Mutations in a minibinder designed against Paenibacillus FliT

The target is the flagellar protein FliT from Paenibacillus, and the sequence used may cover only one domain of it. The site is almost entirely helical. It combines hydrophobic residues (Y24, V31, V38, L42, L62, V69, I72, V73, L75, W82, L83) with charged ones (D23, E28, R34, K59, D65, K76, R86).

Target sequence: MKQLIDELELKTNELLDILDNADYEEIEEFVENRQVLVDSILAEVIQHKMDPEDEQRLKVLLSHDQVIVGKIVSLKAEAQEWLQQRKRIKAQRSAYENPYSADSLLMDRRK

The starting design has 63 residues and meets the target with two helices. Each mutant is made from the best design so far, called the current lead, and compared with it. All structures and outcomes are model predictions, so experiments might show different effects on binding.

Starting binder sequence: MTKEEFLSRVRRIYKAFQSFRELSDLKIRILGGYTEEEAKKAEEYFDKMEKEFEELIKEIEEA

Predicted starting complex, target first:
Amino acid sequence: MKQLIDELELKTNELLDILDNADYEEIEEFVENRQVLVDSILAEVIQHKMDPEDEQRLKVLLSHDQVIVGKIVSLKAEAQEWLQQRKRIKAQRSAYENPYSADSLLMDRRK
Amino acid sequence: MTKEEFLSRVRRIYKAFQSFRELSDLKIRILGGYTEEEAKKAEEYFDKMEKEFEELIKEIEEA
């Protein structure tokens, strides 16, 4: 049990160190490695009761999920932005539509 | 970046997101750290995000 939690902690900290610059590949690799470790932890919990210290370490470690999921959501938002930009280009190429209405709203996502 | 490249990227991070959803149920059921209210909020959040991912994928495919 403790070795699995140690390894999960190491992998999680490695991702957190680069999280701001992480891209799709780093996130995907981390999630795959994490899945293997968590599956192994579950297999041990079925056979052996987890002591309170290991349980607390795992709870703290998994609390980082929120910031990692936040990164995944930000990557989704970047894809949404790409889609809106593509729609704007299509509308401009129609050339016959009002250029000030939807384009202005869609271009300024900082609001 | 091409449409197909973006579609592939979005599908991969959607799969990654779904992995976190599966493990959230583990945290609630086995580790016992969440109230019923917190579990409900987490479920609503995951439901909303999965719907948004699916809609985004569909819109990219149609673009």

1. R12H ranks about level with the starting design. In binder helix 1, R12 forms a salt bridge with target E28, whereas the shorter, largely neutral histidine simply rests against it. Binder I30 also picks up target L58. The charge pair appears dispensable, and the starting design remains the current lead.

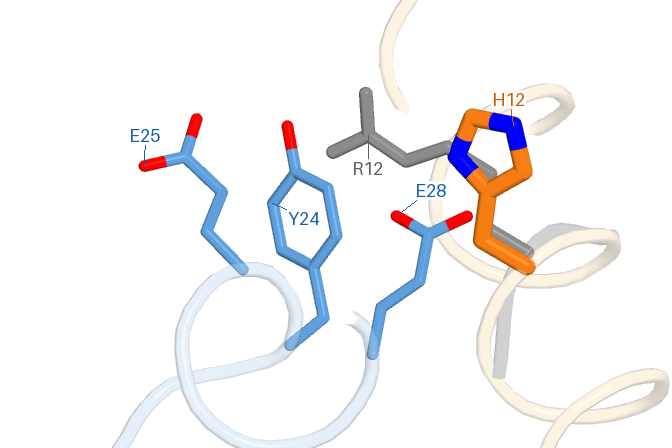
Binder mutation R12H beside target Y24, E25 and E28, with the old side chain in gray, the new one in orange and target residues in blue. Here and below, any dashes link polar atoms that lie close in one sampled model; the description keeps to bonds found in a majority of the models.

2. F17Y/L31N/G33A comes out behind in the prediction and is dropped. In helix 1, tyrosine keeps the contacts of F17 with target V69 and I72. Asparagine at binder position 31 hydrogen bonds to target K59 but gives up the leucine's contact with L58, while loop position 33 loses its faint touch on K59. Binder E22 gains a hydrogen bond to target Q35, and binder I30 reaches target E55 and L58. Placing polar groups against hydrophobic surface may be the cost, though no single mutation can be blamed.

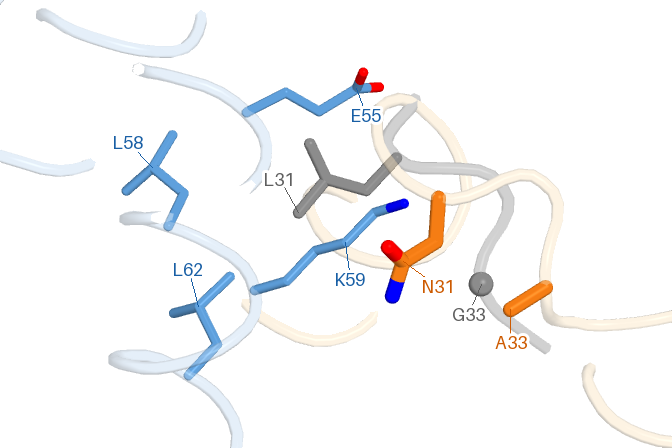
Binder mutations L31N and G33A near target E55, L58, K59 and L62.

3. With M1F/F20W/L23F, computed binding goes down, and the current lead stays. Binder F20, in helix 1, lies against target V31, R34, D65, I68, V69 and I72. Tryptophan retains only D65 and V69, which suggests that the larger ring cannot settle in the same place. Binder F23 meets target R34 and V38 as leucine does, and F1 makes no lasting contact. A new salt bridge from binder R12 to target E25 evidently does not compensate.

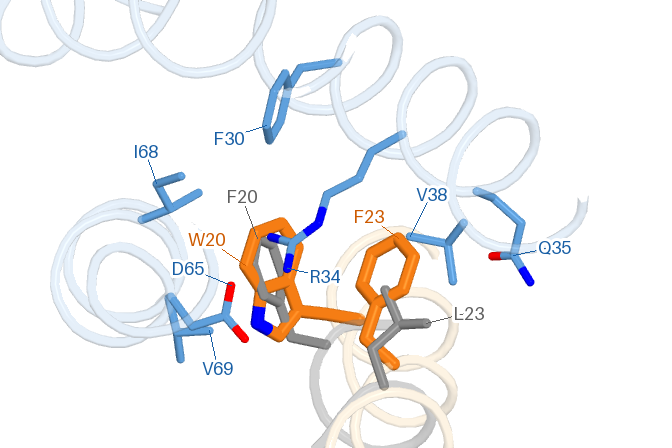
Binder mutations F20W and L23F among target R34, V38, D65, I68 and V69.

4. R12H/L26Y/L56K ranks far worse and is discarded. No reliable bound arrangement is predicted, so its contacts cannot be described. In the current lead, binder L26 (helix 1) covers target L42, and binder L56 (helix 2) sits against target A79, Q80 and L83. Since R12H is tolerated alone, suspicion falls on the bulky tyrosine, the lysine introduced against partly hydrophobic surface, or their combination.

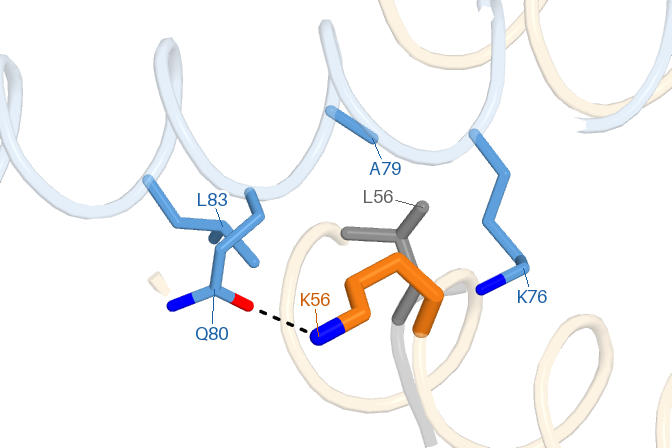
Binder mutation L56K with target K76, A79, Q80 and L83.

5. A16S is predicted to boost binding and becomes the current lead. The alanine in helix 1 rests on target V31, while serine only brushes I27, E28, V31 and I72. On helix 2, binder E52 now lies against target K76, its salt-bridge partner. A small polar side chain may suit this border between acidic and hydrophobic residues, but no hydrogen bond from the serine to the target is seen, and the contacts do not clearly explain the gain.

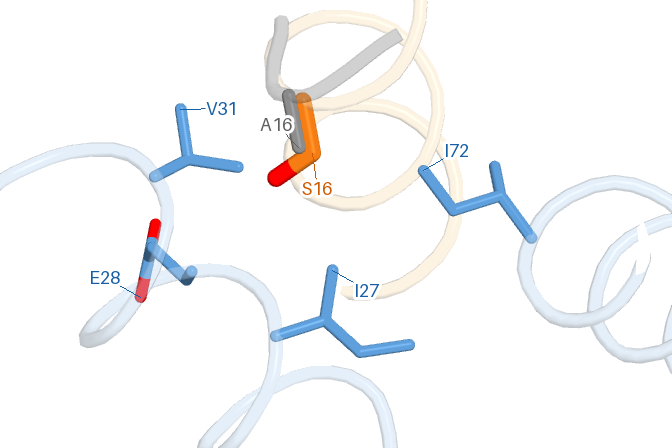
Binder mutation A16S surrounded by target I27, E28, V31 and I72.

6. F6M/F20A/Y45F comes out far ahead in the prediction and takes over as the current lead, with S16 retained. Methionine keeps the contacts of binder F6 with target A79 and W82. In helix 2, F45 settles on target V69, which the tyrosine only grazes in the preceding lead. Alanine at position 20 surrenders the ring's broad contact, leaving light touches on target R34, D65 and V69. Nearby, binder L23 extends to target L62 and D65, and binder R12 lies more closely on target E28. Binder F17 loses target V69, and binder K27 loses its salt bridge to target D65. Removing the ring may let helix 1 seat better, and losing the hydroxyl at position 45 may suit a valine neighbor, but the mutations are not tested separately.

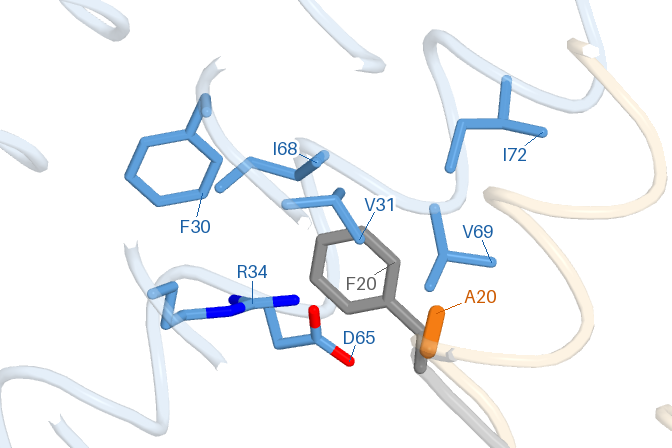
Binder mutation F20A facing target F30, V31, R34, D65, I68, V69 and I72.

7. I13Y is predicted to diminish binding and is not kept. Both side chains at this helix 1 position contact target Y24 and L75. Binder F17 regains target V69, while binder R12 no longer lies as closely on target E28. These shifts suggest that the large ring disturbs its neighbors in a space better matched to isoleucine.

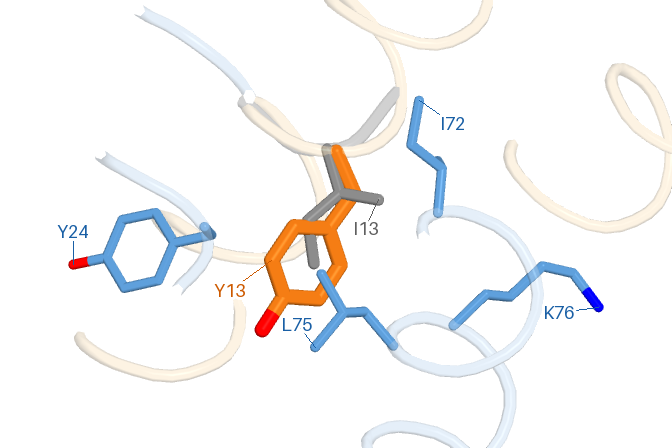
Binder mutation I13Y beside target Y24, I72, L75 and K76.

8. Under F17D/A20G/L26M, all in helix 1, the modelled interface deteriorates sharply, and the mutant is rejected. Aspartate replaces phenylalanine against target I72, putting a charge on hydrophobic surface. Glycine loses the alanine's light contacts and generally weakens helices. Either could outweigh the reach of M26, which adds target V38 to L42. Elsewhere, binder R9 pairs with target E78, but binder K3 approaches the like charge of target R86.

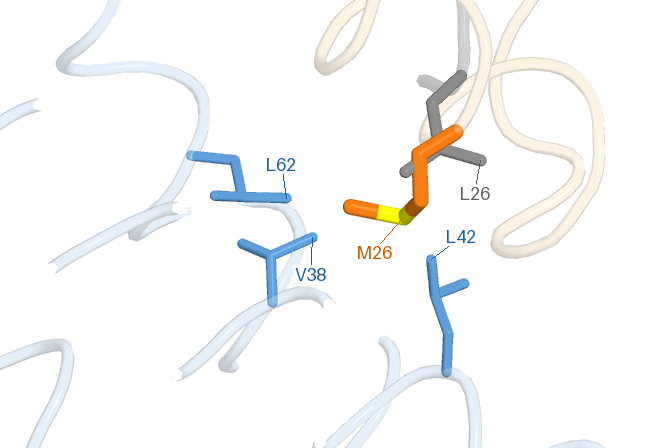
Binder mutation L26M near target V38, L42 and L62.

9. I13L/S16A/A63L ranks worse, leaving the current lead in place. Binder L13 keeps target Y24 and L75, and A16 returns to target V31. At the binder's C terminus, leucine engages target W82, L83 and R86 far more fully than alanine, but binder I60 loses target L83. Undoing the favorable serine from mutant 5 plausibly contributes to the decline, although the other mutations may share in it.

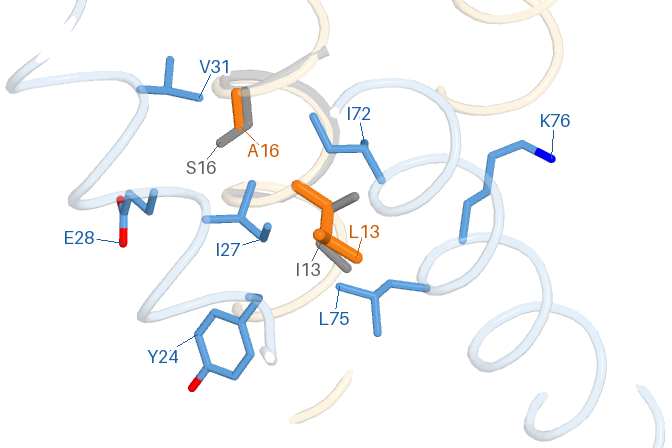
Binder mutations I13L and S16A with target Y24, I27, E28, V31, I72 and L75.

10. S8E leaves computed binding essentially unchanged and is not adopted. Neither serine nor glutamate at this helix 1 position holds a contact with the target, which probably explains the tolerance. The adjacent binder R9 gains a salt bridge with target E78, to no evident benefit.

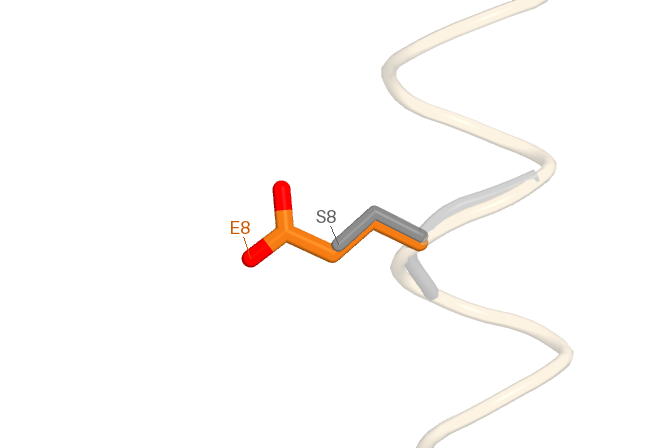
Binder mutation S8E, with no target residue close enough to be drawn.

11. For F53W, computed binding goes down, so phenylalanine stays. In helix 2, binder F53 lies against target K76, whose long aliphatic stem can partner an aromatic ring. Tryptophan keeps that contact and adds target I72. The contacts alone do not explain the loss, though the larger ring may crowd the space between the helices.

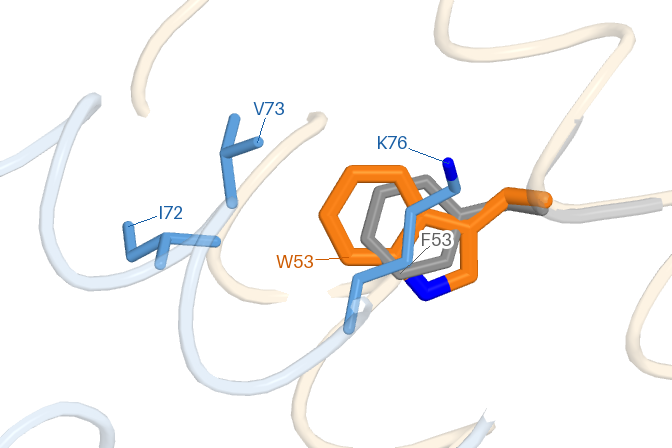
Binder mutation F53W beside target I72, V73 and K76.

12. R12H, now made in the lead from mutant 6, again ranks about the same and is not carried forward. Histidine contacts target Y24 and E28 just as arginine does, and a hydrogen bond to E28 replaces the salt bridge. Together with mutant 1, this suggests that the position can do without a full positive charge.

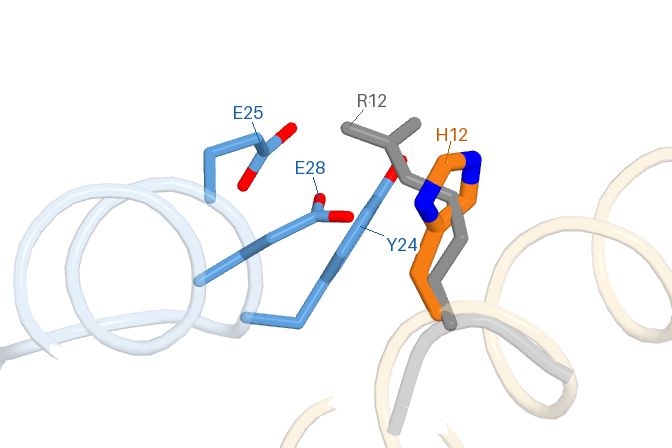
Binder mutation R12H next to target Y24, E25 and E28.

13. L26I makes no appreciable difference in the prediction, and the current lead keeps leucine. Both isomers cover target L42 from helix 1, and binder R9 again pairs with target E78. This contact seems indifferent to branching when size and hydrophobicity are preserved.

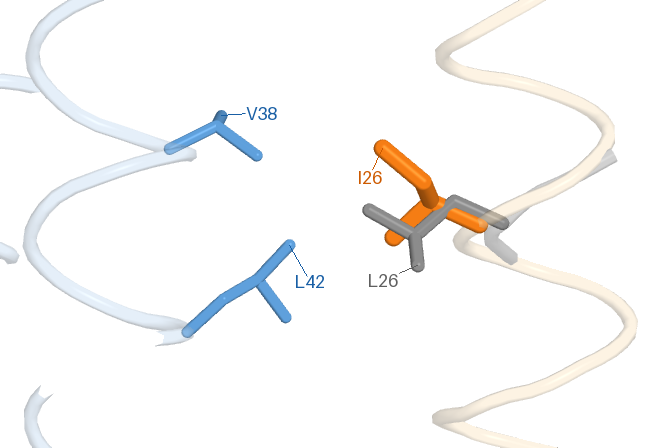
Binder mutation L26I near target V38 and L42.

14. M49Q comes out even in the prediction and is set aside. Glutamine preserves the methionine's contact from helix 2 to target V73 and adds a hydrogen bond to target K76, while binder L56 gains target A79. The new bond may only repay the cost of taking a polar amide partly out of water.

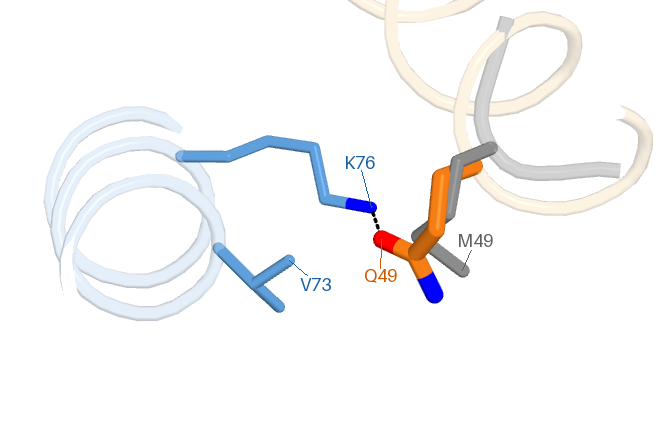
Binder mutation M49Q with target V73 and K76.

15. M1I/K3L/F17Y is predicted to diminish binding and is not retained. At the binder's N terminus, I1 settles on target W82 and L3 on W82 and R86, where the original residues make only glancing contact. However, binder I60 loses target W82, and Y17 scarcely reaches target I72, on which phenylalanine rests. F17Y also appears in the poorer mutant 2, so the hydroxyl may be unwelcome, but it is never tested alone.

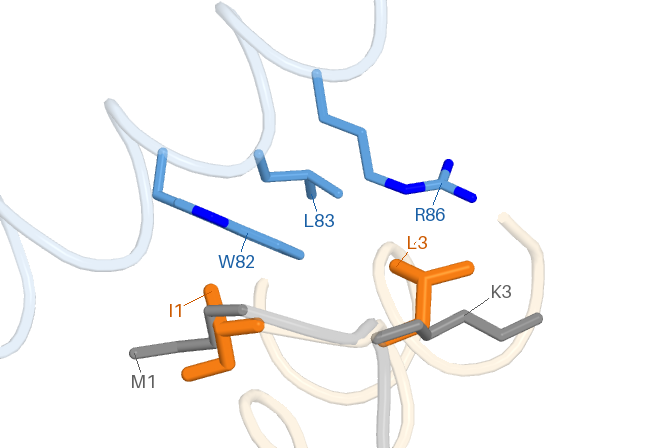
Binder mutations K3L and M1I beside target W82, L83 and R86.

16. With I13A, the modelled interface deteriorates, and isoleucine is kept. Alanine still touches target Y24 but falls short of L75, probably leaving hydrophobic space unfilled. Since tyrosine also fares worse here, the position appears to need a side chain of intermediate size.

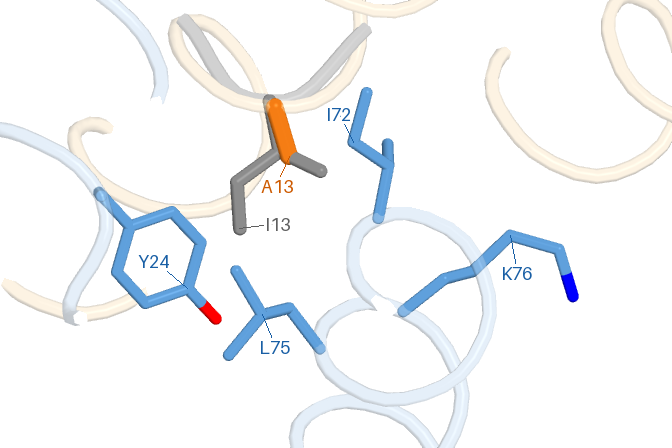
Binder mutation I13A among target Y24, I72, L75 and K76.

17. M6W/I13L/S16V falls far behind in the prediction and is discarded. All three helix 1 positions make fuller contact: W6 adds target E78, L13 adds I72 and K76, and V16 presses on E28, V31 and I72. Binder K3 gains target W82, and the backbone of binder A63 hydrogen bonds to target R86. On helix 2, however, binder M49 loses target V73 and binder I60 loses target L83. Extra bulk on one helix may be lifting the other away, though no individual mutation is singled out.

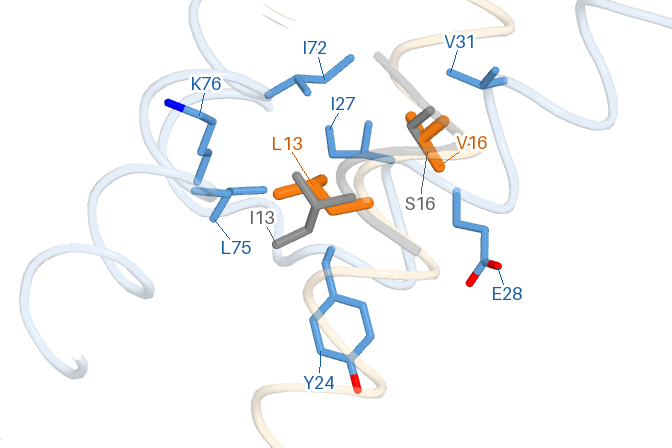
Binder mutations I13L and S16V with target Y24, E28, V31, I72, L75 and K76.

18. K3M/K27L/F53L ranks much worse, and the current lead stands. Binder M3 spreads over target W82, L83 and R86. Leucine at binder position 27 still touches target L62 but cannot form the lysine's hydrogen bond to its backbone. Binder L53 stays on target K76 with a smaller, nonaromatic surface. Binder M1 gains target W82 and binder M49 gains target K76, while binder I13 and I60 lose target Y24 and W82, respectively. The missing hydrogen bond and these lost contacts are plausible causes, but their effects cannot be separated.

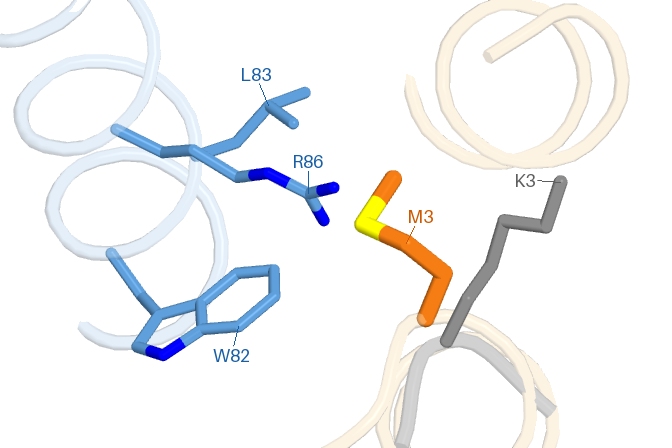
Binder mutation K3M near target W82, L83 and R86.

The best design overall is mutant 6, which carries F6M/A16S/F20A/Y45F relative to the start. It ranks far better than the starting design, and its interface is predicted with confidence.

Final binder sequence: MTKEEMLSRVRRIYKSFQSARELSDLKIRILGGYTEEEAKKAEEFFDKMEKEFEELIKEIEEA

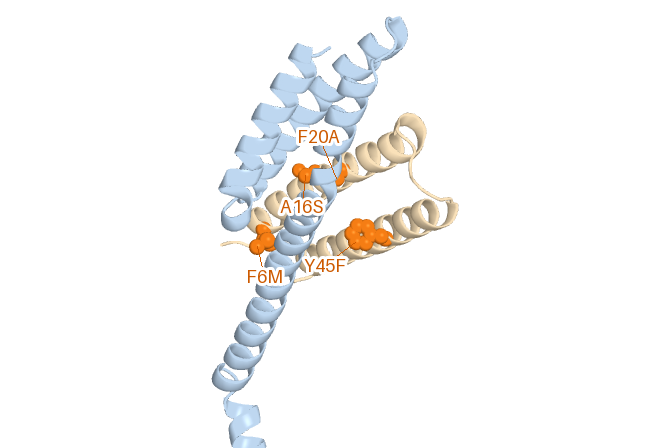
The whole final complex, with the target in pale blue, the binder in pale orange and the side chains that differ from the start as orange spheres.

Against this target, the predictions favor hydrophobic side chains of well-matched size along both binder helices. On helix 1, these are M6 on target A79 and W82, I13 on Y24 and L75, F17 on I72, L23 on V38 and L62, and leucine or isoleucine at position 26 on L42. On helix 2, they are F45 on target V69, F53 on K76, L56 on Q80 and L83, and I60 on W82 and L83. Single mutations give the clearest support for isoleucine at position 13, phenylalanine at 53 and serine at 16. Alanine at 20 is favored as part of a combination.

The preferred polar contacts link binder R9 to target D23, binder E52 to target K76, and binder K27 to the backbone of target L62, although none is tested in isolation. Binder positions 8, 12 and 49 accept the polar replacements tried. The predictions disfavor larger rings at 13 and 53 and alanine at 13. Less certainly, they also disfavor tyrosine or aspartate at 17, tryptophan or glycine at 20, lysine at 56, and added hydrophobic residues at the binder's termini. Extra contacts do not by themselves raise computed binding, and they often come with losses elsewhere on the interface.